Editing a nanobody against a HicA family toxin

The target was a type II toxin-antitoxin system HicA family toxin from Myxococcota, possibly a single domain of it: MTKKAKLLASIRNNPKDVRFDELVTVLEAVGFVRVRQSGSHAIYQHANHPLELVNLQATKDGKAKPYQVSQVIAVLDRCKLEL

The starting nanobody, numbered sequentially like the target, was: QVQLVESGGGSVQAGGSLRLSCAASGYTLSSGQAGWFRQAPGKEREGVAALDAVRGITYYADSVKGRFTVSLDNAKNTVYLQMNSLKPEDTALYYCAAWNYSLGSSGRVRVTPYWGQGTQVTVSA

Folding the sequences together gives this model.
């Protein structure tokens, strides 16, 4: 199991205690690319799922918002994206 | 320099139709993917319809399947969104987007995205 696969497994196991940069790392590792940035908000898109936009908002404490972690997990599952 | 210019937005009654156009300059739409996204007030931007011109594949959000059609006119370098049976829930700012995916030097997927300024669609009950 790769380092990024272990990171995703950790996020699935404890989605309420996830750093924002960890969430972005996993999102990019499965193939999402940032396509827009506006302030603290960023939009990510995947070539094989072009309508599945992922919106993330950075926080000042560096923690990912739990609902965004849940949304990312749901998108990965819906798109069957693995590491 | 790439420009995407949307037109065709406006106000219609529920059940009506609109056709959005997005004319591209400085970028050939048939070389990649293009499509339509929308953002309603207080909501995040969401995908509506897209076309992969190279593979000939179209994509639709479940909420618009059977009502909306995305198409490309290569000669005019223009992507269209035909919106039929419009609902108040379709009210949003509609953005045209175009993008290419490639492999970067690290072997990671890279995207070169282009976005239009948006055109308003308002559907009244």
């Amino acid at each position: 199991m790769t380092k990024k696969a272990k990171l995703l497994a950790s996020i699935r196991n404890n989605p309420k205690d996830v750093r924002f940069d960890e969430l972005v790392t996993v999102l990019e590792a499965v193939g999402f690319v940032r396509v827009r940035q506006s302030g603290s908000h960023a939009i990510y898109q995947h070539a094989n799922h072009p309508l599945e936009l992922v919106n993330l908002q950075a926080t000042k404490d560096g923690k990912a918002k739990p609902y965004q972690v849940s949304q990312v997990i749901a998108v990965l599952d819906r798109c069957k994206l693995e590491l | 320099q790439v420009q995407l210019v949307e037109s065709g937005g406006g106000s219609v009654q529920a059940g009506g139709s609109l056709r959005l156009s997005c004319a591209a300059s400085g970028y050939t739409l048939s070389s990649g993917q293009a499509g339509w996204f929308r953002q309603a007030p207080g909501k995040e931007r969401e995908g509506v319809a897209a076309l992969d011109a190279v593979r000939g594949i179209t994509y639709y959000a479940d909420s618009v399947k059977g009502r909306f059609t995305v198409s490309l006119d290569n000669a005019k370098n223009t992507v269209y969104l035909q919106m039929n049976s419009l609902k108040p829930e379709d009210t949003a700012l509609y953005y045209c987007a175009a993008w290419n995916y490639s492999l970067g030097s690290s072997g990671r997927v890279r995207v070169t995205p282009y976005w239009g300024q948006g055109t308003q669609v308002t559907v009244s009950a």

All structures were computed, and each verdict on binding was a prediction rather than a measurement.

1. Together, p.Tyr101Phe and p.Val109Pro in the binder's CDR3 strengthened predicted binding. Tyr101 had hydrogen-bonded to the target's Gln45 and Ala47 backbone while resting against His46 and Ala47. Phenylalanine, lacking the hydroxyl, lost those bonds but packed against all three residues. Pro109 settled onto target Val33, which valine had only grazed. Nonpolar packing may have outweighed the lost bonds, though neither edit was tested alone. This mutant became the incumbent.

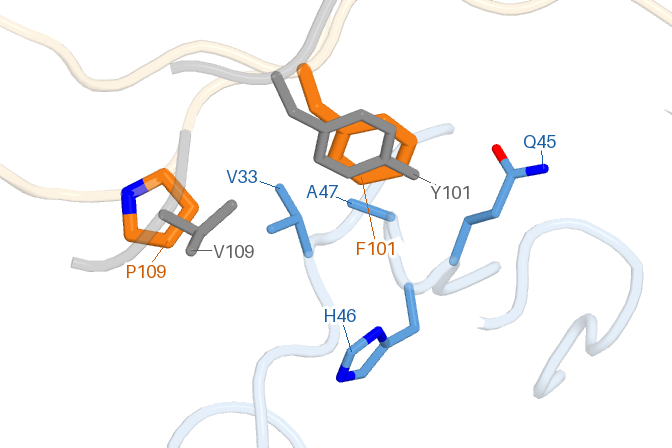
Binder edits p.Tyr101Phe and p.Val109Pro, with old side chains in gray, new ones in orange, and target Val33, Gln45, His46 and Ala47 in blue. Each close-up shows one of several predicted models, with close polar atoms joined by dashes; the description keeps to bonds found in a majority of the models.

2. The mutant carrying p.Phe101Lys and p.Pro109Ala was a weaker binder in the model. Of the target residues Phe101 had covered, Gln45, His46 and Ala47, lysine reached only the last, and Ala109 lost steady contact with Val33. A flexible, charged chain and a small methyl group probably made poor replacements for the rings. The incumbent stayed.

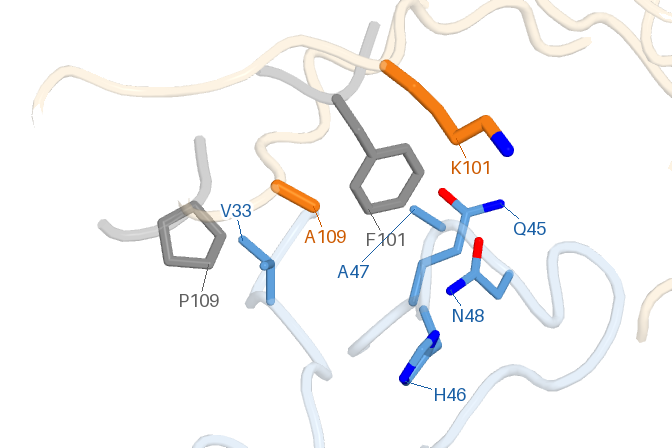
Edits p.Phe101Lys and p.Pro109Ala beside target Val33, Gln45, His46, Ala47 and Asn48.

3. When p.Pro113Trp was introduced into the incumbent's CDR3, predicted binding improved. Proline had touched only target Val35, whereas the broad indole also reached Gln45. Binder framework residue Arg45 also no longer lay near the like-charged target Arg36. Wider packing and reduced repulsion could both have helped, and Trp113 was carried forward.

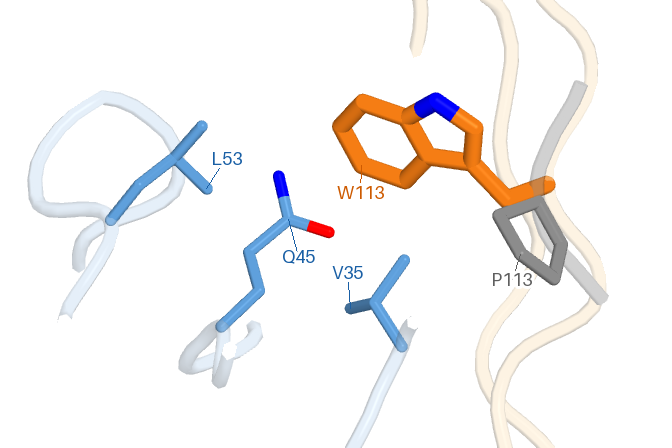
Edit p.Pro113Trp with target Val35, Gln45 and Leu53.

4. With p.Arg55Thr and p.Phe101Pro, the binder was expected to hold the target far less avidly. In the incumbent, Arg55 of CDR2 hydrogen-bonded to the target's Asn48 and Ala47 backbone, and Phe101 lay against Val33, Gln45, His46 and Ala47. Threonine probably lacked the reach, and proline the broad face, to do likewise. No reliable complex emerged, and both edits were dropped.

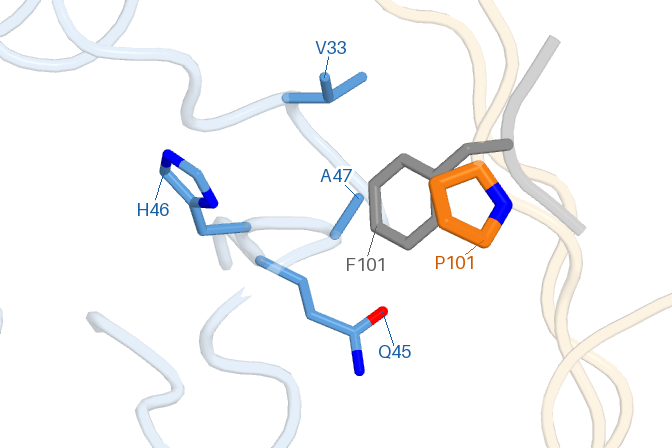
Edit p.Phe101Pro, overlaid on the earlier design's pose, with target Val33, Gln45, His46 and Ala47.

5. Once p.Arg55Met and p.Pro109Leu were introduced, the binder became much weaker by prediction. Methionine is long but cannot donate the hydrogen bonds arginine had made to target Ala47 and Asn48. Pro109 by now only brushed target Val33, though its ring may have braced CDR3. The mutant's placement was too uncertain to check either idea, and the incumbent remained.

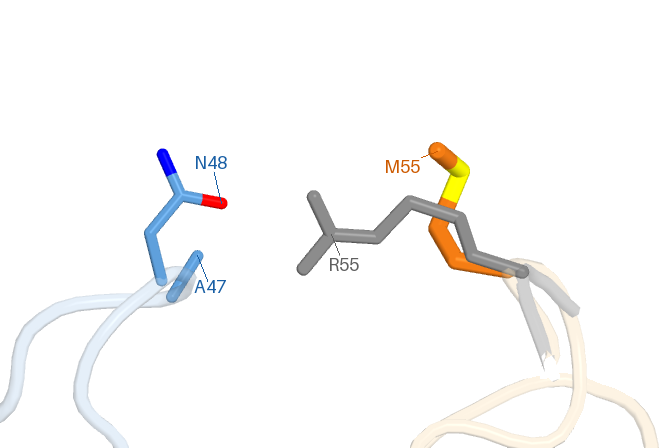
Edit p.Arg55Met, superimposed on the earlier design's pose, near target Ala47 and Asn48.

6. The CDR3 edit p.Val111Leu was expected to weaken binding greatly. Leucine still touched target Val33 and Val35, as valine had, but other contacts vanished: binder Gln33 lost its hydrogen bond to the target's Ala47 backbone, binder Ala50 left target Leu51, and binder Phe101 left target Val33. The longer side chain may have nudged the partners out of register. Val111 was retained.

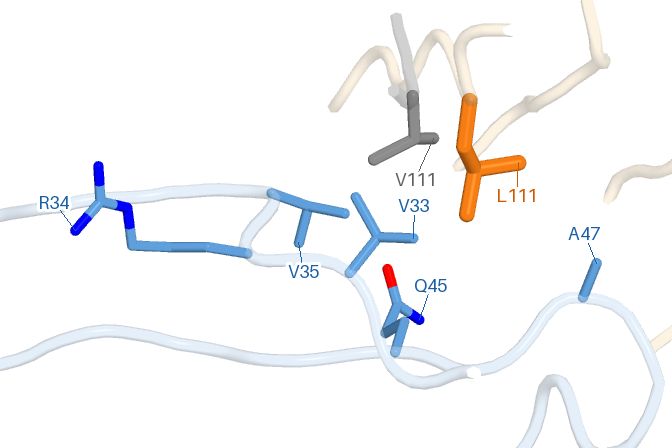
Edit p.Val111Leu among target Val33, Arg34, Val35, Gln45 and Ala47.

7. Combining p.Tyr59Leu and p.Phe101His sharply weakened predicted binding. Tyr59 in CDR2 had rested on target Pro50 and Leu51, and Phe101 on the patch around Gln45. Leucine removed one flat ring, and histidine made the other smaller and more polar. Either could have loosened the fit, but the modelling gave no dependable pose. The incumbent was kept.

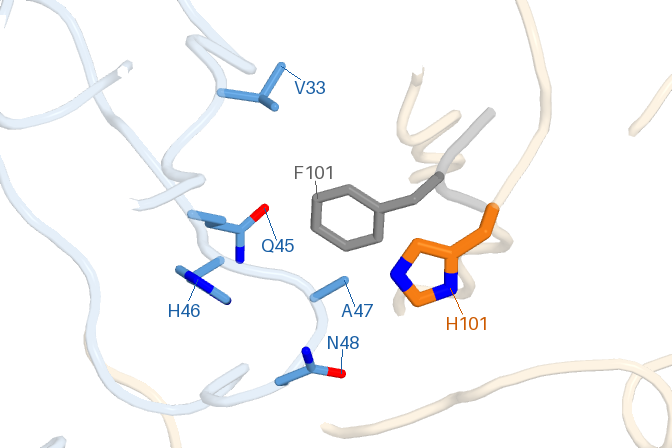
Edit p.Phe101His with target Val33, Gln45, His46, Ala47 and Asn48.

8. The p.Arg110Gly mutant was seemingly a far weaker binder when modelled, and could not be placed with confidence. Arg110 in CDR3 had scarcely touched target Val33, so its contacts did not explain the loss. Glycine may have made the loop too flexible beside Val111. The edit was discarded.

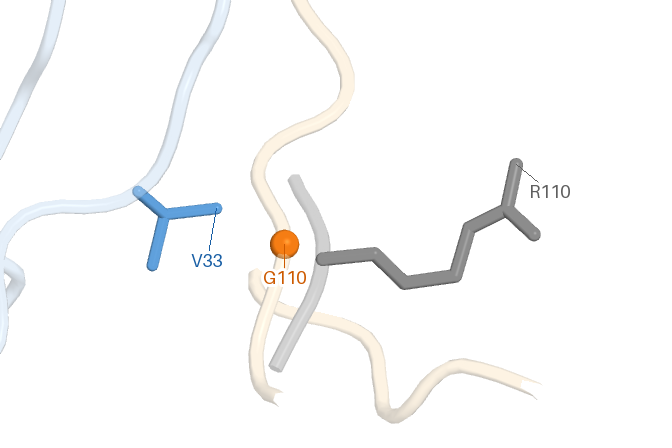
Edit p.Arg110Gly, laid over the earlier design's pose, near target Val33.

9. When p.Tyr59Ile and p.Arg110Ser entered the incumbent, computed binding fell steeply. Isoleucine preserved tyrosine's contacts with target Pro50 and Leu51, while serine lost arginine's faint touch on Val33. Elsewhere, binder Gln33 and Arg55 lost hydrogen bonds to target Ala47 and Asn48, respectively, suggesting a shifted grip on that loop. Neither edit was kept.

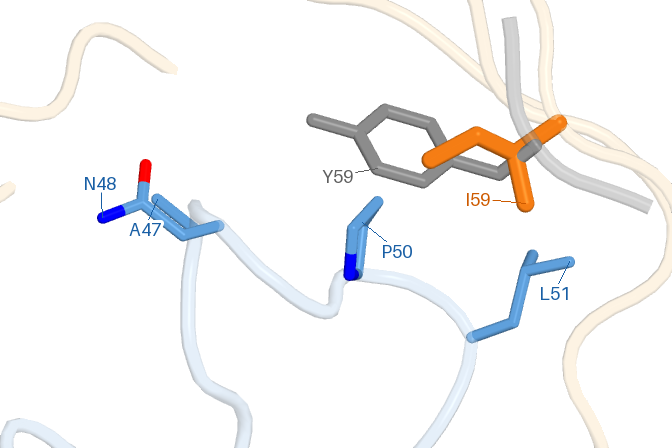
Edit p.Tyr59Ile beside target Ala47, Asn48, Pro50 and Leu51.

10. With p.Tyr59Met and p.Arg110Met, the modelled binder held the target much less avidly. Met59 kept target Pro50 but lost Leu51, Met110 made no lasting contact, and binder Trp99 came away from target Gln45. Flexible methionine perhaps covered the surface less well than tyrosine, although the second edit may have mattered as much. The incumbent stood.

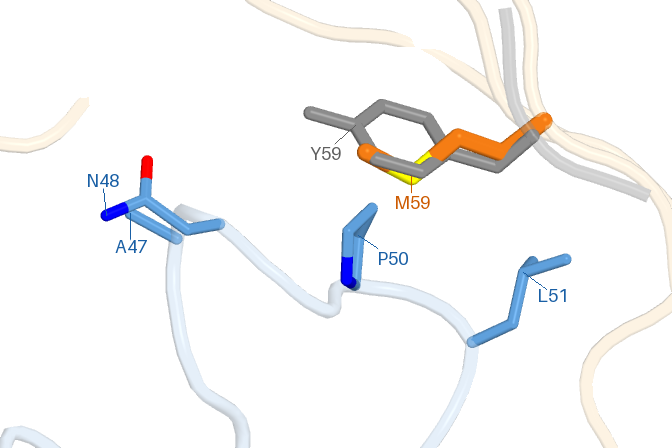
Edit p.Tyr59Met with target Ala47, Asn48, Pro50 and Leu51.

11. Once p.Arg55Trp and p.Trp99Phe were in place, predicted binding became far weaker. Trp99 in CDR3 had spanned target Gln45 and Pro50, a distance phenylalanine might not cover. A rigid indole at binder position 55 was also unlikely to reproduce arginine's bonds to target Ala47 and Asn48. No trustworthy pose was found, and the mutant was set aside.

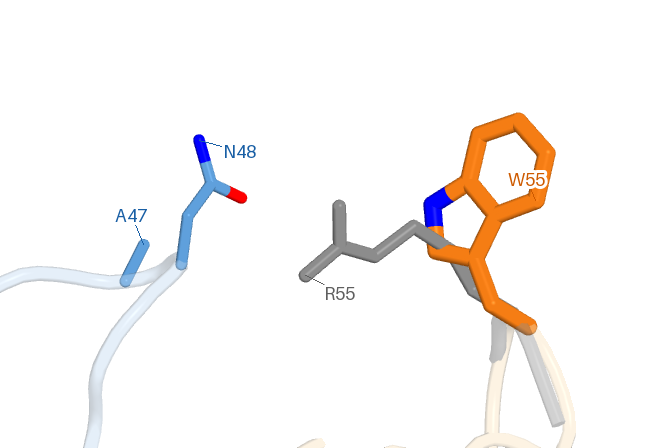
Edit p.Arg55Trp, overlaid on the earlier design's pose, with target Ala47 and Asn48.

12. The pair p.Arg55Thr and p.Ser102Thr was expected to weaken binding severely, and its complex remained unresolved. Ser102 in CDR3 had made no consistent target contact, so losing arginine's bonds to target Ala47 and Asn48 seemed the likelier cause. Every Arg55 replacement had fared badly, though always alongside another edit. The incumbent was unchanged.

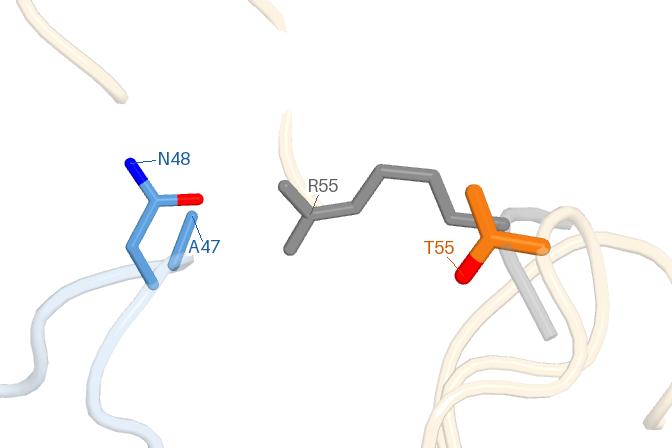
Edit p.Arg55Thr, superimposed on the earlier design's pose, near target Ala47 and Asn48.

13. Together, p.Ala50Arg and p.Phe101Ile greatly reduced predicted binding. The small Ala50 of CDR2 had sat against target Leu51, a nonpolar neighbor probably unsuited to a bulky charge. Isoleucine stayed hydrophobic but lacked the flat face Phe101 had presented to target Val33, Gln45, His46 and Ala47. No convincing pose was available to separate these effects, and both edits were abandoned.

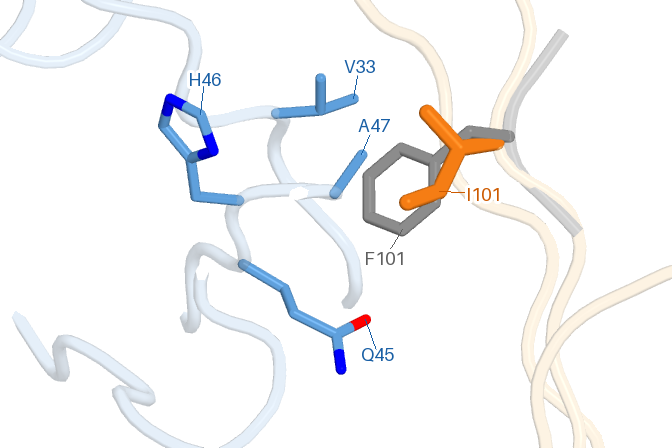
Edit p.Phe101Ile, laid over the earlier design's pose, with target Val33, Gln45, His46 and Ala47.

14. The mutant bearing p.Arg108Lys and p.Trp113Phe in CDR3 was a stronger binder in the model. Phe113 kept tryptophan's contacts with target Val35 and Gln45 and added Leu53, while Lys108 lost arginine's marginal contact with target Glu28. Binder Pro109 now packed against target Val33 and framework Trp115 against Leu53, although binder Gln33 lost its bond to target Ala47. The smaller ring may have allowed closer hydrophobic packing, but its effect was not isolated. This mutant became the incumbent.

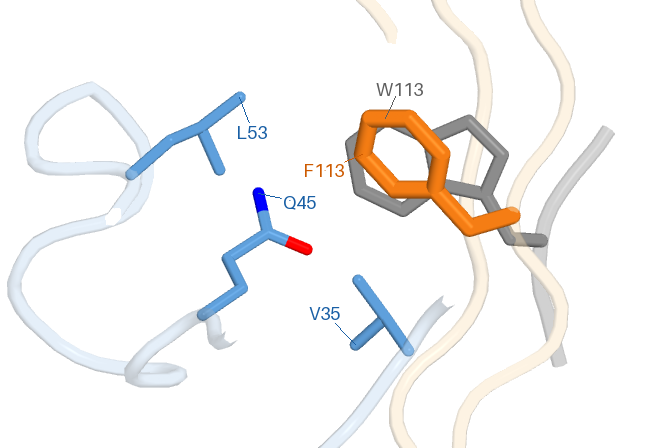
Edit p.Trp113Phe with target Val35, Gln45 and Leu53.

15. When p.Tyr59Phe was introduced, predicted binding was left essentially unchanged. Phenylalanine lay against target Pro50 and Leu51 just as tyrosine had, suggesting that the hydroxyl contributed little. The ring may have mattered more, since the leucine, isoleucine and methionine mutants had all fared poorly, albeit with second edits. The incumbent kept Tyr59.

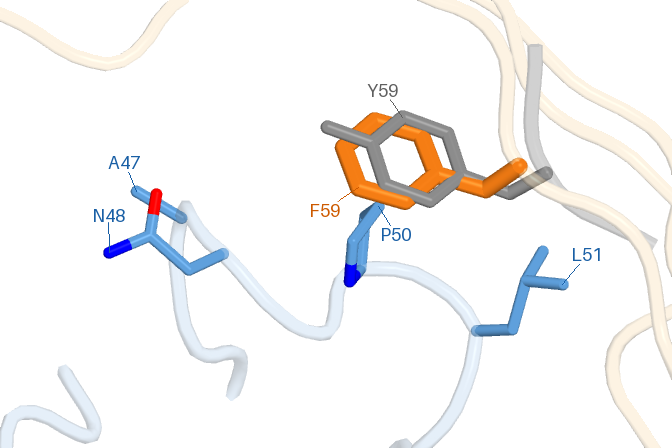
Edit p.Tyr59Phe beside target Ala47, Asn48, Pro50 and Leu51.

16. With p.Gln33Tyr in CDR1 and p.Arg110Tyr in CDR3, the binder was predicted to bind more avidly. Neither old side chain had held a steady contact in the incumbent. Tyr33 hydrogen-bonded to the target's Ala47 backbone and packed against Ala47 and Pro50, while Tyr110 lay against target Arg36, whose charge suits an aromatic neighbor better than another arginine. Binder Lys108 gained a salt bridge to target Glu28, binder Val111 a backbone hydrogen bond with target Arg34, and binder Ala50 contact with target Pro50. These gains apparently outweighed binder Phe37 leaving target Leu51 and binder Phe113 leaving target Gln45. Both edits were kept, with the credit undivided.

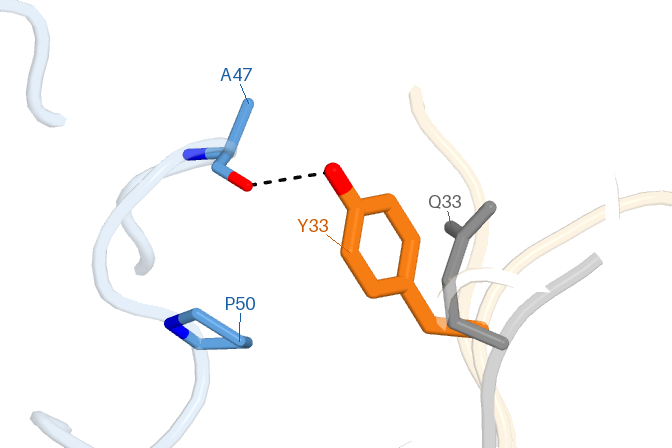
Edit p.Gln33Tyr with target Ala47 and Pro50.

This last mutant was the best overall, with a confidently modelled interface and far better predicted binding than the start. It carried p.Gln33Tyr, p.Tyr101Phe, p.Arg108Lys, p.Val109Pro, p.Arg110Tyr and p.Pro113Phe: QVQLVESGGGSVQAGGSLRLSCAASGYTLSSGYAGWFRQAPGKEREGVAALDAVRGITYYADSVKGRFTVSLDNAKNTVYLQMNSLKPEDTALYYCAAWNFSLGSSGKPYVTFYWGQGTQVTVSA

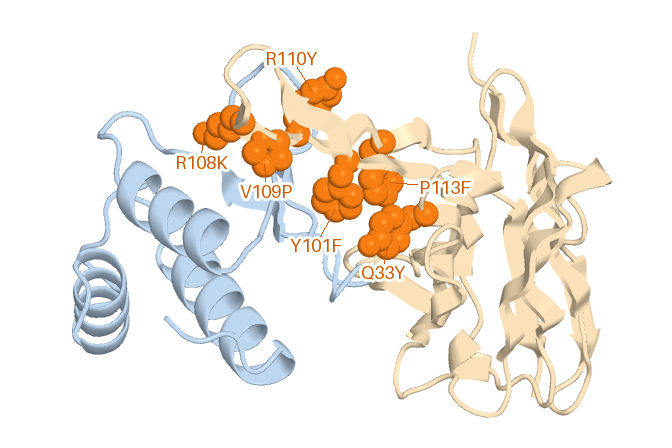
The whole final complex, with the target pale blue, the binder pale orange, and side chains differing from the start as orange spheres.

The predictions favored a binder that covered the target's loop from Gln45 to Leu51 with aromatic rings: Tyr33, Trp99, Phe101, and tyrosine or phenylalanine at position 59. Small Ala50 fitted beside them, while binder Tyr33 and Arg55 supplied hydrogen bonds to target Ala47 and Asn48. Along target Val33 to Arg36, they favored the binder's compact Pro109, aromatic Tyr110 and Val111, whose backbone paired with target Arg34 and Arg36. Binder Phe37, Phe113 and Trp115 gathered around target Leu53, and Lys108 offered a positive charge to target Glu28.

The clearest things to avoid, each tested alone, were leucine at binder position 111 and glycine at 110. Less certainly, because the edits came in pairs, the predictions disfavored replacing Arg55, shrinking Trp99, putting a bulky charge at position 50, using a nonaromatic side chain at 59, or exchanging Phe101 for lysine, proline, histidine or isoleucine.